Biochemist: Which surface of the target does the binder cover?

Structural biologist: It covers a helical patch of a DUF7344 domain-containing protein from Natrinema, where greasy side chains lie among polar and charged ones. Every structure and effect here comes from a computer model of the interface, not from measurement.

Biochemist: The target sequence, possibly one domain of the protein, is: MRQPHSTHLETDTVFAILSNPTDRSVVRYLCTVRETTVRELARQIATSERNDAPSEAGPTARPAVVTALHHNHLPRLDTHAVVSYDDSADNVTRGANFEEIEAFVEPLEARHVE

The starting binder, a 126-residue nanobody, is: QVQLVESGGGPVEAGGSLRLSCAASGRIPRNLVMAWFRQAPGKEREFLSVLMLRSGLASIADSVKGRFTMSRDPAKITVYLQMNGLKPEDTAVYYCAAVDILRSNGVFPAEEYDDWGQGTQVTVSS

Folding the sequences together gives this model.
């Protein structure tokens, strides 16, 4: 057991997060909002995953993405303190290590262009 | 779009050392990742190391940890693979590869890399 709340991300973890499209989208969206829900994340990720054909996906949260966020991505990001994930409240916020990842990404625009 | 030029390969005796270089040019994305792979005859490309050019953050495969080290010179947009304690089983063609990590689907599989160098032969004699 290295630490229950890591104050530093291991190098391999940084690479794994930044190179995972879903993890990356979670981080990028949290750069633009400080708090969100699993459903909202799934909507943002569904749009992102359909970039080569985005009009087909629409703005709805896909059940498979919701399941993957709930059971895979968010628990893992929470374990590394990149996010803080409260499953009971369907609530996702920035974790203690969020800033270490934030330095490598650019914010994802959550709204229309200006 | 990133052009990669490798150098530094050649014959070396077992136990010896080599330093490979890979210079990048062209359109360099802000979050360029550069990696070293190798391919022995009849085998698939094996991941060795990866480095994020801007930060110097690097990871190295367990199989070569302690013997190989990856480093960079950001002014020259160049990465290096320092190989120590070379063994005959290190004989392979060594490849440099590059990708924008923010557009990647992983940095360990070779198929995730967009740009490749020509390869440089390393031959370790016993």
């Amino acid at each position: 057991m290295r630490q229950p709340h890591s104050t530093h991300l291991e190098t391999d973890t940084v690479f794994a997060i930044l190179s995972n499209p879903t993890d990356r989208s979670v981080v990028r969206y949290l750069c633009t909002v400080r708090e969100t829900t699993v459903r909202e994340l799934a909507r943002q990720i569904a749009t992102s995953e359909r970039n080569d054909a985005p009009s087909e996906a629409g703005p709805t949260a896909r059940p498979a993405v919701v399941t993957a966020l709930h059971h895979n991505h968010l628990p893992r990001l929470d374990t590394h303190a990149v996010v803080s994930y409260d499953d009971s409240a369907d609530n996702v916020t920035r974790g203690a290590n969020f800033e270490e990842i934030e330095a490598f990404v650019e914010p994802l625009e959550a709204r229309h262009v200006e | 779009q990133v052009q990669l030029v490798e150098s530094g390969g050649g014959p070396v005796e077992a136990g010896g050392s080599l330093r490979l270089s890979c210079a990048a040019s062209g359109r360099i994305p802000r979050n360029l990742v550069m990696a070293w792979f190798r391919q022995a005859p009849g085998k698939e490309r094996e991941f060795l190391s990866v480095l994020m050019l801007r930060s110097g953050l690097a990871s190295i495969a367990d199989s070569v940890k302690g013997r190989f080290t990856m480093s960079r010179d950001p002014a020259k947009i160049t990465v290096y693979l320092q190989m120590n304690g070379l063994k005959p089983e290190d004989t392979a063609v060594y490849y440099c590869a590059a990708v924008d990590i923010l557009r990647s689907n992983g940095v360990f599989p070779a198929e995730e890399y967009d740009d490749w160098g020509q390869g440089t032969q390393v031959t370790v004699s016993s």

Numbering runs sequentially along each chain, without an antibody scheme. How do the two meet?

Structural biologist: The binder's CDR2 loop lies over target Thr11, Asp12, Val14, Phe15 and Phe104. Its CDR3 loop also reaches Phe15 and extends to target Leu18, Ser19, Pro21, Arg24 and Val105. Each trial makes one mutation in the binder and is compared with the current lead, initially this starting design.

Biochemist: Is Leu57 to Val, in CDR2, bad news for binding?

Structural biologist: Yes, binding is predicted to weaken. Leucine rests against target Thr11, Val14 and Phe15. Valine keeps Thr11 and Phe15 and picks up target Phe104, but loses Val14, probably for lack of reach. A new salt bridge from binder Arg30 to target Glu106 does not make up the difference.

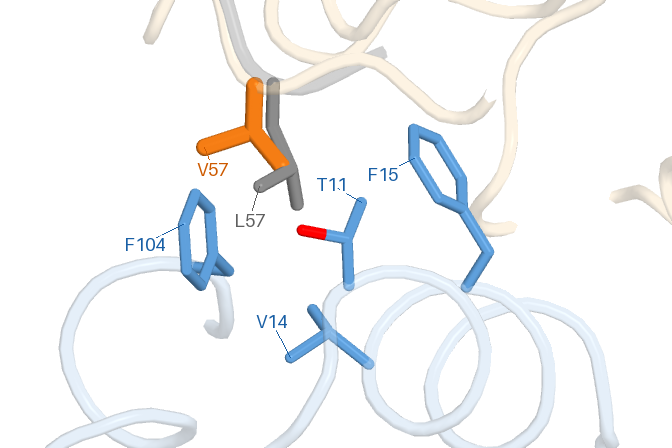
Leu57 to Val beside target Thr11, Val14, Phe15 and Phe104, with the old side chain gray, the new one orange and target residues blue. Here and below, any dashes link polar atoms that lie close in one sampled model; only those that persist from model to model count as bonds in the text.

Biochemist: What impact does Asn31 to Val, in CDR1, have on binding strength?

Structural biologist: Predicted strength is about the same. Either residue only grazes target Phe104, so a greasier side chain seems to have little to bury. Binder Leu57 gains contact with that ring, without evident benefit.

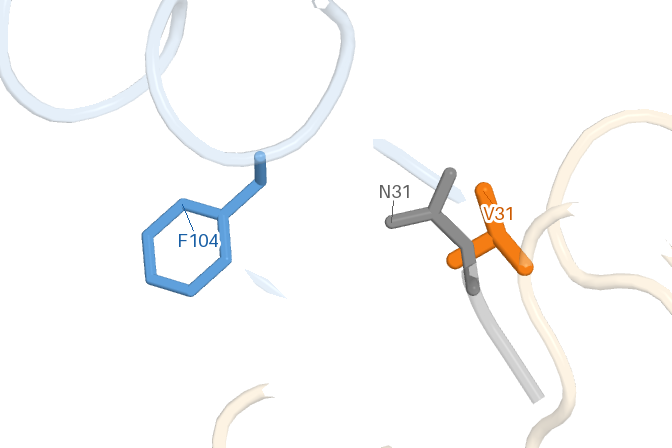
Asn31 to Val near target Phe104.

Biochemist: Does the Glu112 to Asp variant, in CDR3, bind more tightly or more loosely than the current lead?

Structural biologist: More tightly, by prediction, and it becomes the current lead. Neither acid makes a lasting contact with the target, though binder Val107 now leans on target Ser19. The shorter side chain may subtly reposition the loop, but the contacts leave the cause open.

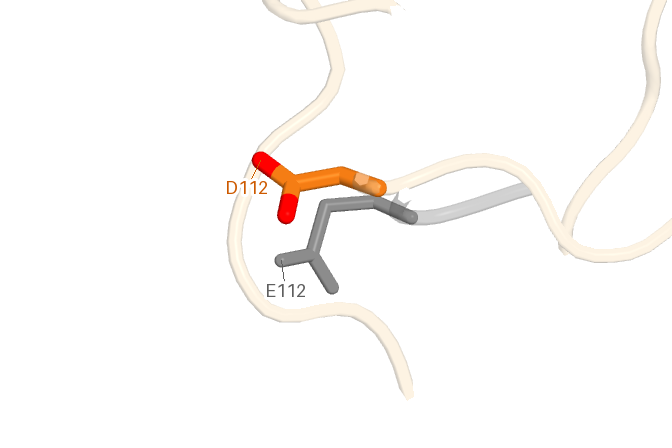
Glu112 to Asp, with no target residue close enough to draw.

Biochemist: True or false: Ile101 to Val, in CDR3, would outperform the current lead.

Structural biologist: False, it is predicted to underperform by a wide margin. Isoleucine nestles against target Phe15, Leu18 and Ser19, while its backbone hydrogen-bonds to target Arg24. Valine retains only Leu18 and Ser19, although the salt bridge from binder Arg30 to target Glu106 appears again. One carbon fewer may leave the loop poorly seated for that backbone bond.

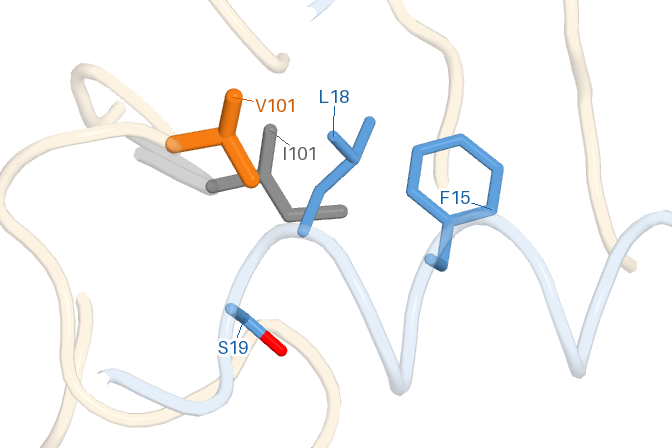
Ile101 to Val beside target Phe15, Leu18 and Ser19.

Biochemist: Would you expect Ser104 to Gln, in CDR3, to destabilise the complex?

Structural biologist: Yes, the modelled complex is much less stable. The serine's backbone hydrogen-bonds to target Arg24, whereas glutamine merely brushes Arg24 and target Ser19. Binder Asn105 gains contact with target Pro21, but binder Ile101 lets go of target Phe15. I infer that the loop accommodates a larger side chain poorly here.

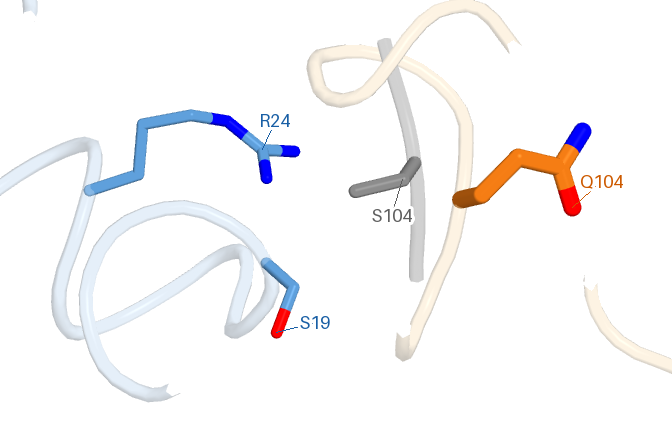
Ser104 to Gln beside target Ser19 and Arg24.

Biochemist: Is Leu51 to Met, in CDR2, bad news?

Structural biologist: No, it is predicted to be neither good nor bad. Both hydrophobic residues have only glancing contact with target Phe15, which may be why they are interchangeable. Neighbouring binder Met52 gains contact with target Leu18, but the current lead stands.

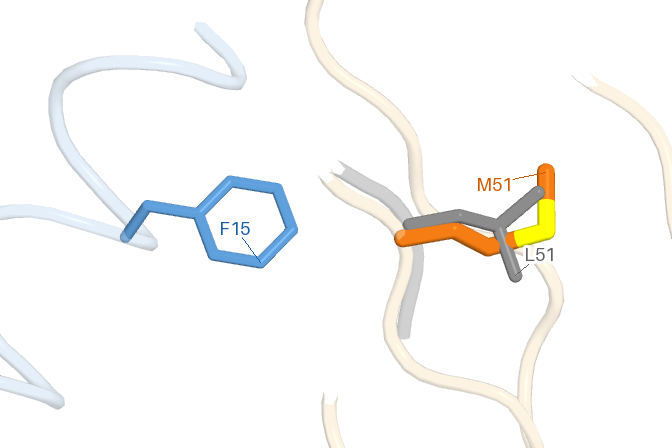
Leu51 to Met near target Phe15.

Biochemist: How does Ser104 to Asn affect binding strength?

Structural biologist: Predicted strength falls sharply. Asparagine keeps the backbone hydrogen bond to target Arg24, so that bond alone is not enough. Binder Asn105 again meets target Pro21, while binder Met52 loses target Phe15. Both amides are bulkier than serine, and both may nudge the binder out of register.

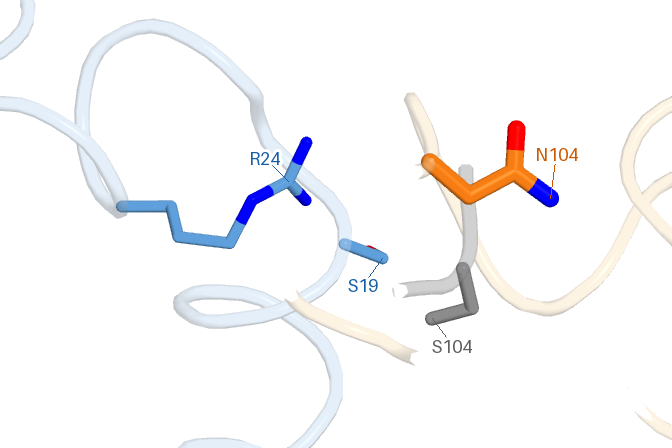
Ser104 to Asn beside target Ser19 and Arg24.

Biochemist: Does Ile101 to Phe give tighter or looser binding?

Structural biologist: Far looser, in the prediction. Isoleucine fits against target Phe15, Leu18 and Ser19 and bonds to Arg24, but with phenylalanine the model finds no reliable binding arrangement. There are no new contacts to interpret, though a rigid ring is plausibly too large for this spot.

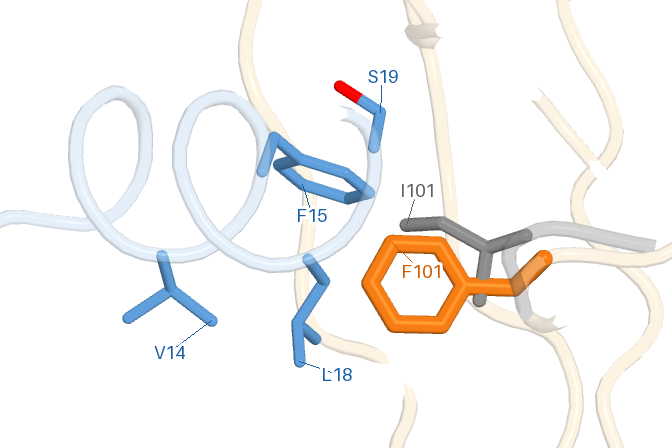
Ile101 to Phe, laid onto the earlier design's pose, with target Val14, Phe15, Leu18 and Ser19.

Biochemist: True or false: Ser59 to Tyr, in CDR2, would beat the current lead.

Structural biologist: True, it is predicted to bind better, and it is carried forward along with Asp112. Serine hydrogen-bonds to target Asp12 and touches target Phe15. Tyrosine gives up the bond and lies against both residues. Its broad ring probably covers enough surface to outweigh a hydrogen bond for which water can compete.

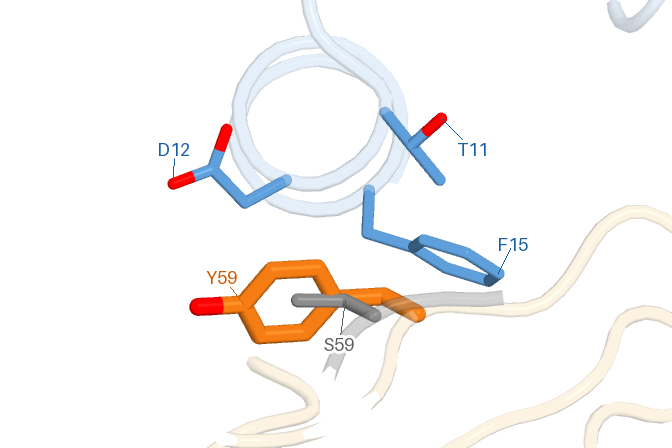
Ser59 to Tyr beside target Thr11, Asp12 and Phe15.

Biochemist: Would Gly106 to Leu, in CDR3, destabilise the complex?

Structural biologist: Yes, severely, according to the model. Glycine makes a backbone-to-backbone hydrogen bond with target Ser19, and the leucine variant has no dependable placement on the target. Such a close approach may leave no room for a side chain, or require a bend that glycine adopts most easily.

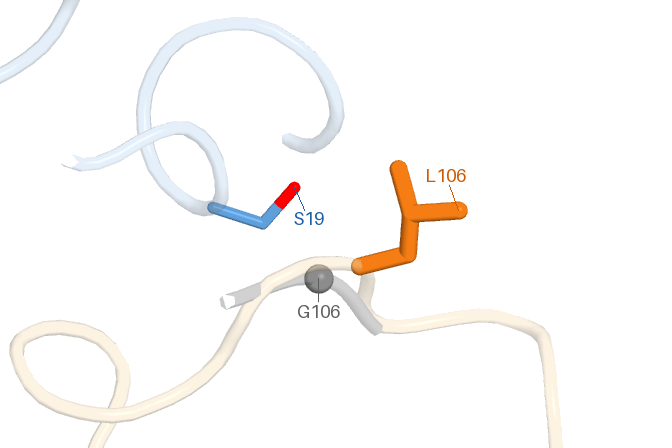
Gly106 to Leu beside target Ser19.

Biochemist: Is Asn31 to Phe bad news for binding?

Structural biologist: No, predicted binding hardly changes. Asparagine skims target Phe104 and Glu106, and phenylalanine skims target Phe104 and Val105. Binder Ile101 loses target Phe15 and binder Leu102 stops resting against target Arg24, at no clear cost. Position 31 seems too peripheral for even a ring to help.

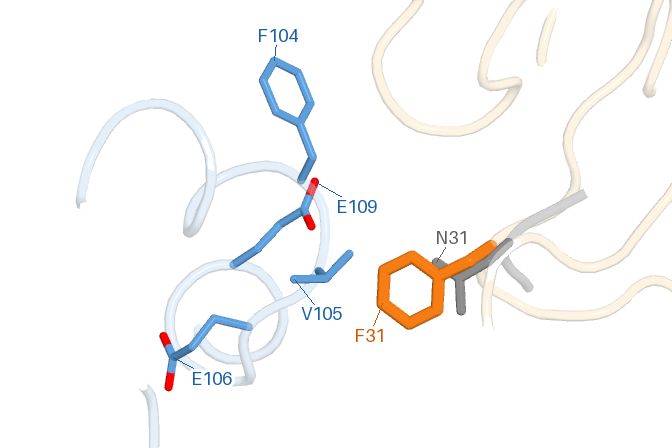
Asn31 to Phe near target Phe104, Val105, Glu106 and Glu109.

Biochemist: What is the impact of Arg103 to Pro, in CDR3?

Structural biologist: Predicted binding strength drops steeply. The arginine scarcely meets target Arg24, yet the proline variant cannot be placed with any confidence. Binder residues 101, 102 and 104 all bond to Arg24 through their backbone. Proline restricts backbone rotation and lacks an amide hydrogen, so it may distort that stretch.

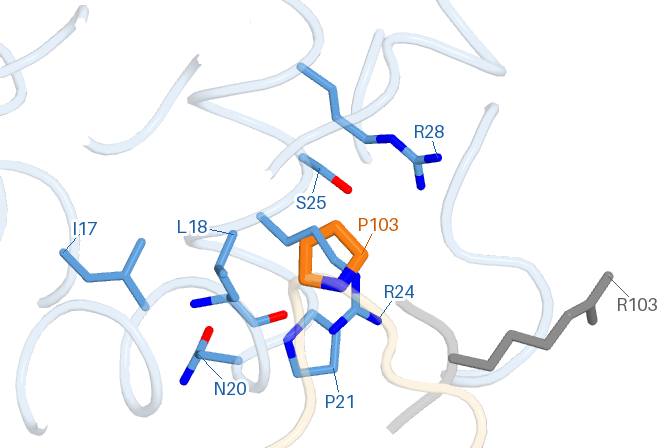
Arg103 to Pro, laid onto the earlier design's pose, with target residues including Leu18, Pro21, Arg24 and Arg28.

Biochemist: Does Ala58 to Thr, in CDR2, tighten or loosen binding?

Structural biologist: Neither; it is expected to bind about as well as the current lead. Alanine and threonine both make only faint contact with target Thr11 and Phe15, so the added hydroxyl and methyl apparently find little to do.

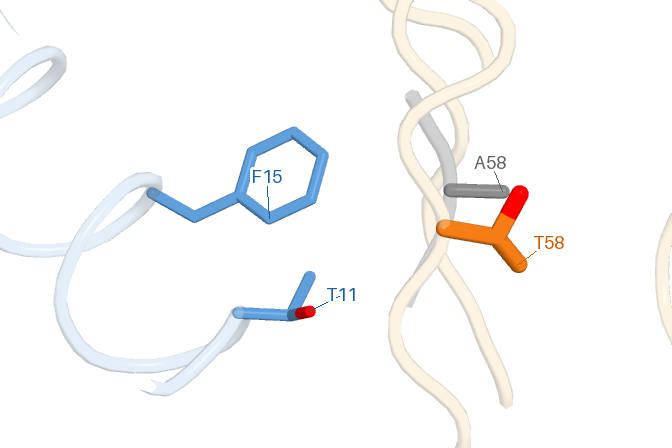
Ala58 to Thr near target Thr11 and Phe15.

Biochemist: True or false: Phe108 to Asn, in CDR3, would outperform the current lead.

Structural biologist: False, it is predicted to do much worse. In the current lead, the ring lies across target Asp12 and Ala16. With asparagine, no convincing complex emerges. A small polar amide probably cannot replace that flat, hydrophobic cover on the helix.

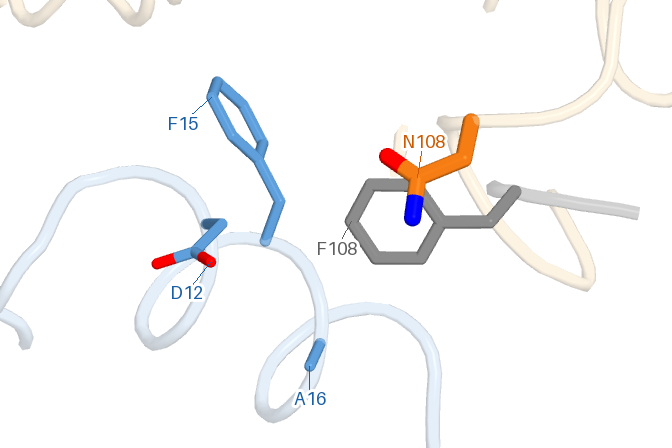
Phe108 to Asn beside target Asp12, Phe15 and Ala16.

Biochemist: Would you expect Ile101 to Leu to destabilise the complex?

Structural biologist: No, the complex is predicted to be stabilised, and this becomes the current lead, with Tyr59 and Asp112 retained. Leucine keeps target Leu18, Ser19 and the backbone bond to Arg24, but gives up Phe15. Binder Phe108 now reaches target Phe15, and binder Ser104 adds a second hydrogen bond to target Arg24, although binder Leu102 no longer leans on that arginine. Leucine has isoleucine's volume but branches farther from the backbone, which may let the loop settle better. Valine also lost Phe15, so that loss alone is unlikely to explain its result.

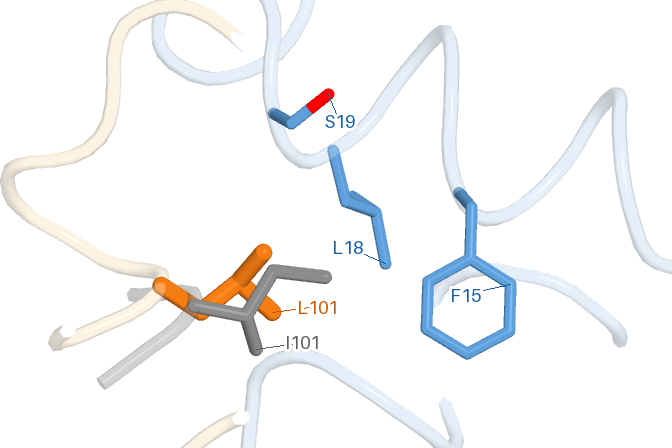
Ile101 to Leu beside target Phe15, Leu18 and Ser19.

Biochemist: Is Ala58 to Pro bad news?

Structural biologist: Yes, very bad news for predicted binding. Proline grazes target Thr11 and Phe15 just as alanine does, but binder Phe108 loses target Asp12 and Phe15, and binder Ser104 loses its extra bond to target Arg24. Since threonine was tolerated, I suspect proline's backbone constraint, between binder Leu57 and Tyr59, shifts how the nanobody sits.

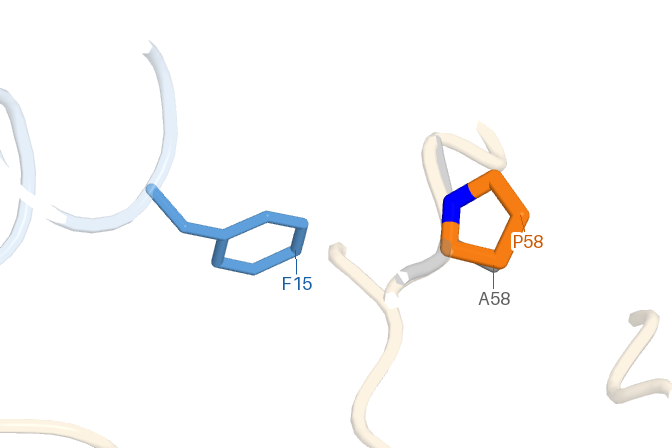
Ala58 to Pro near target Phe15.

Biochemist: What does Gly106 to Asn do to binding strength?

Structural biologist: It decreases greatly in the model. The backbone bond to target Ser19 survives, but the extra bond from binder Ser104 to target Arg24 goes. With both a greasy and a polar replacement faring badly, glycine's small size or flexibility looks like the requirement.

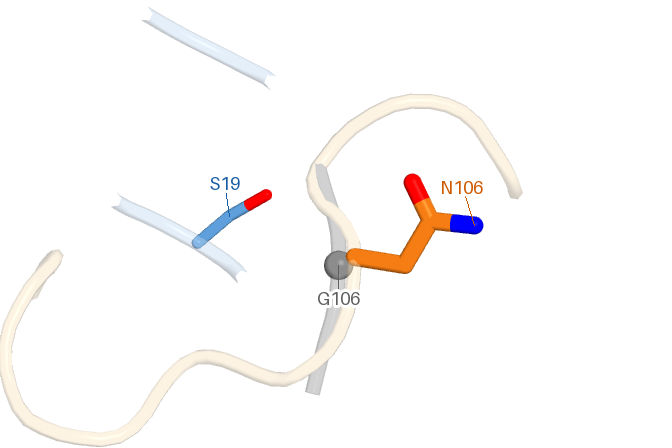
Gly106 to Asn beside target Ser19.

Biochemist: Does the Leu57 to Ile variant bind more tightly or more loosely?

Structural biologist: Much more loosely, by prediction. Leucine now touches target Thr11, Val14, Phe15 and Phe104. Isoleucine keeps all but Val14, and binder Ser104 again loses its extra bond to target Arg24. Valine missed Val14 too, and both replacements branch next to the backbone, so shape probably matters here beyond size.

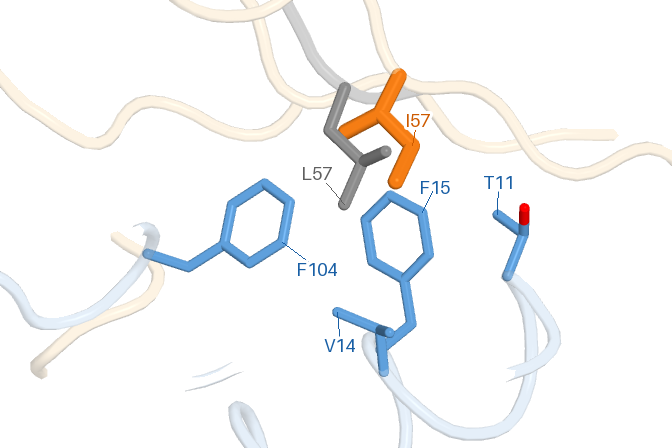
Leu57 to Ile beside target Thr11, Val14, Phe15 and Phe104.

Biochemist: True or false: Phe108 to Gln would outperform the current lead.

Structural biologist: False, it is predicted to fall far short. Phenylalanine covers target Asp12, Phe15 and Ala16, whereas glutamine holds no stable contact. Binder Leu102 gains target Val105, but binder Ser104 loses its extra bond to target Arg24, and binder Arg30 comes near the like-charged target Arg111. As with asparagine, an amide seems a poor substitute for the ring.

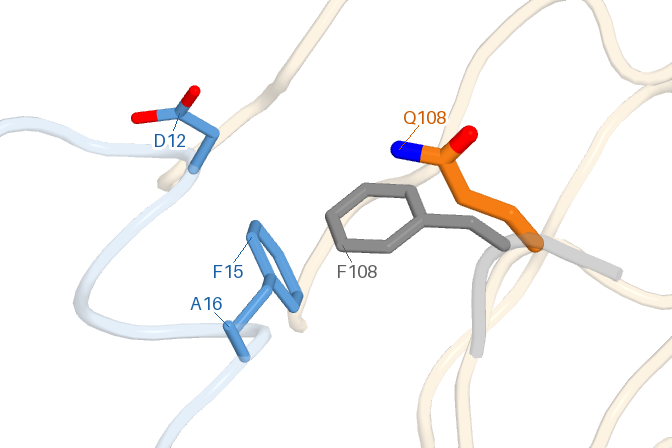
Phe108 to Gln beside target Asp12, Phe15 and Ala16.

Biochemist: Which design is best overall?

Structural biologist: The one combining Glu112 to Asp, Ser59 to Tyr and Ile101 to Leu. It is predicted to bind far better than the starting design, with a confidently modelled interface. Its sequence is: QVQLVESGGGPVEAGGSLRLSCAASGRIPRNLVMAWFRQAPGKEREFLSVLMLRSGLAYIADSVKGRFTMSRDPAKITVYLQMNGLKPEDTAVYYCAAVDLLRSNGVFPAEDYDDWGQGTQVTVSS

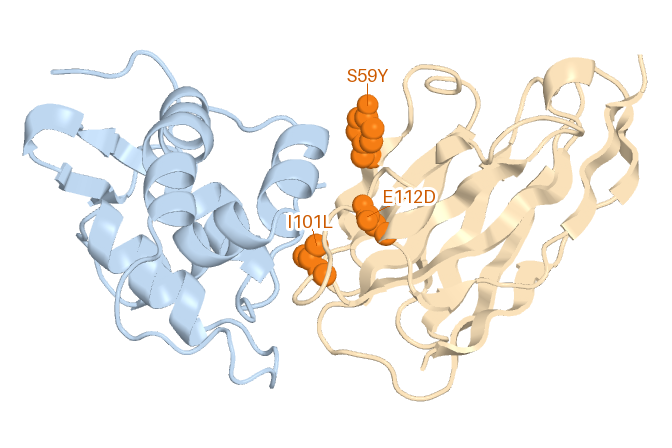
The final complex, with the target pale blue, the binder pale orange and the side chains that differ from the start as orange spheres.

Biochemist: What does this target want from a binder?

Structural biologist: The predictions favor hydrophobic cover around target Phe15, supplied by binder Val50, Met52, Leu57, Tyr59, Val107 and Phe108. They favor leucine at binder position 57 to reach target Val14, and aromatic rings at 59 and 108 beside target Asp12.

They also favor a CDR3 shaped to bond through its backbone to target Arg24 and Ser19. That means leucine at binder position 101, against target Leu18 and Ser19, a small serine at 104 and glycine at 106. Aspartate is preferred to glutamate at 112, for unclear reasons, while the mutations tried at 31 and 51 make little difference.

On these predictions, avoid valine or isoleucine at 57, valine or phenylalanine at 101, amides at 104 or 108, and side chains at 106. Avoid proline at 58 and 103 too, even though those positions hardly contact the target.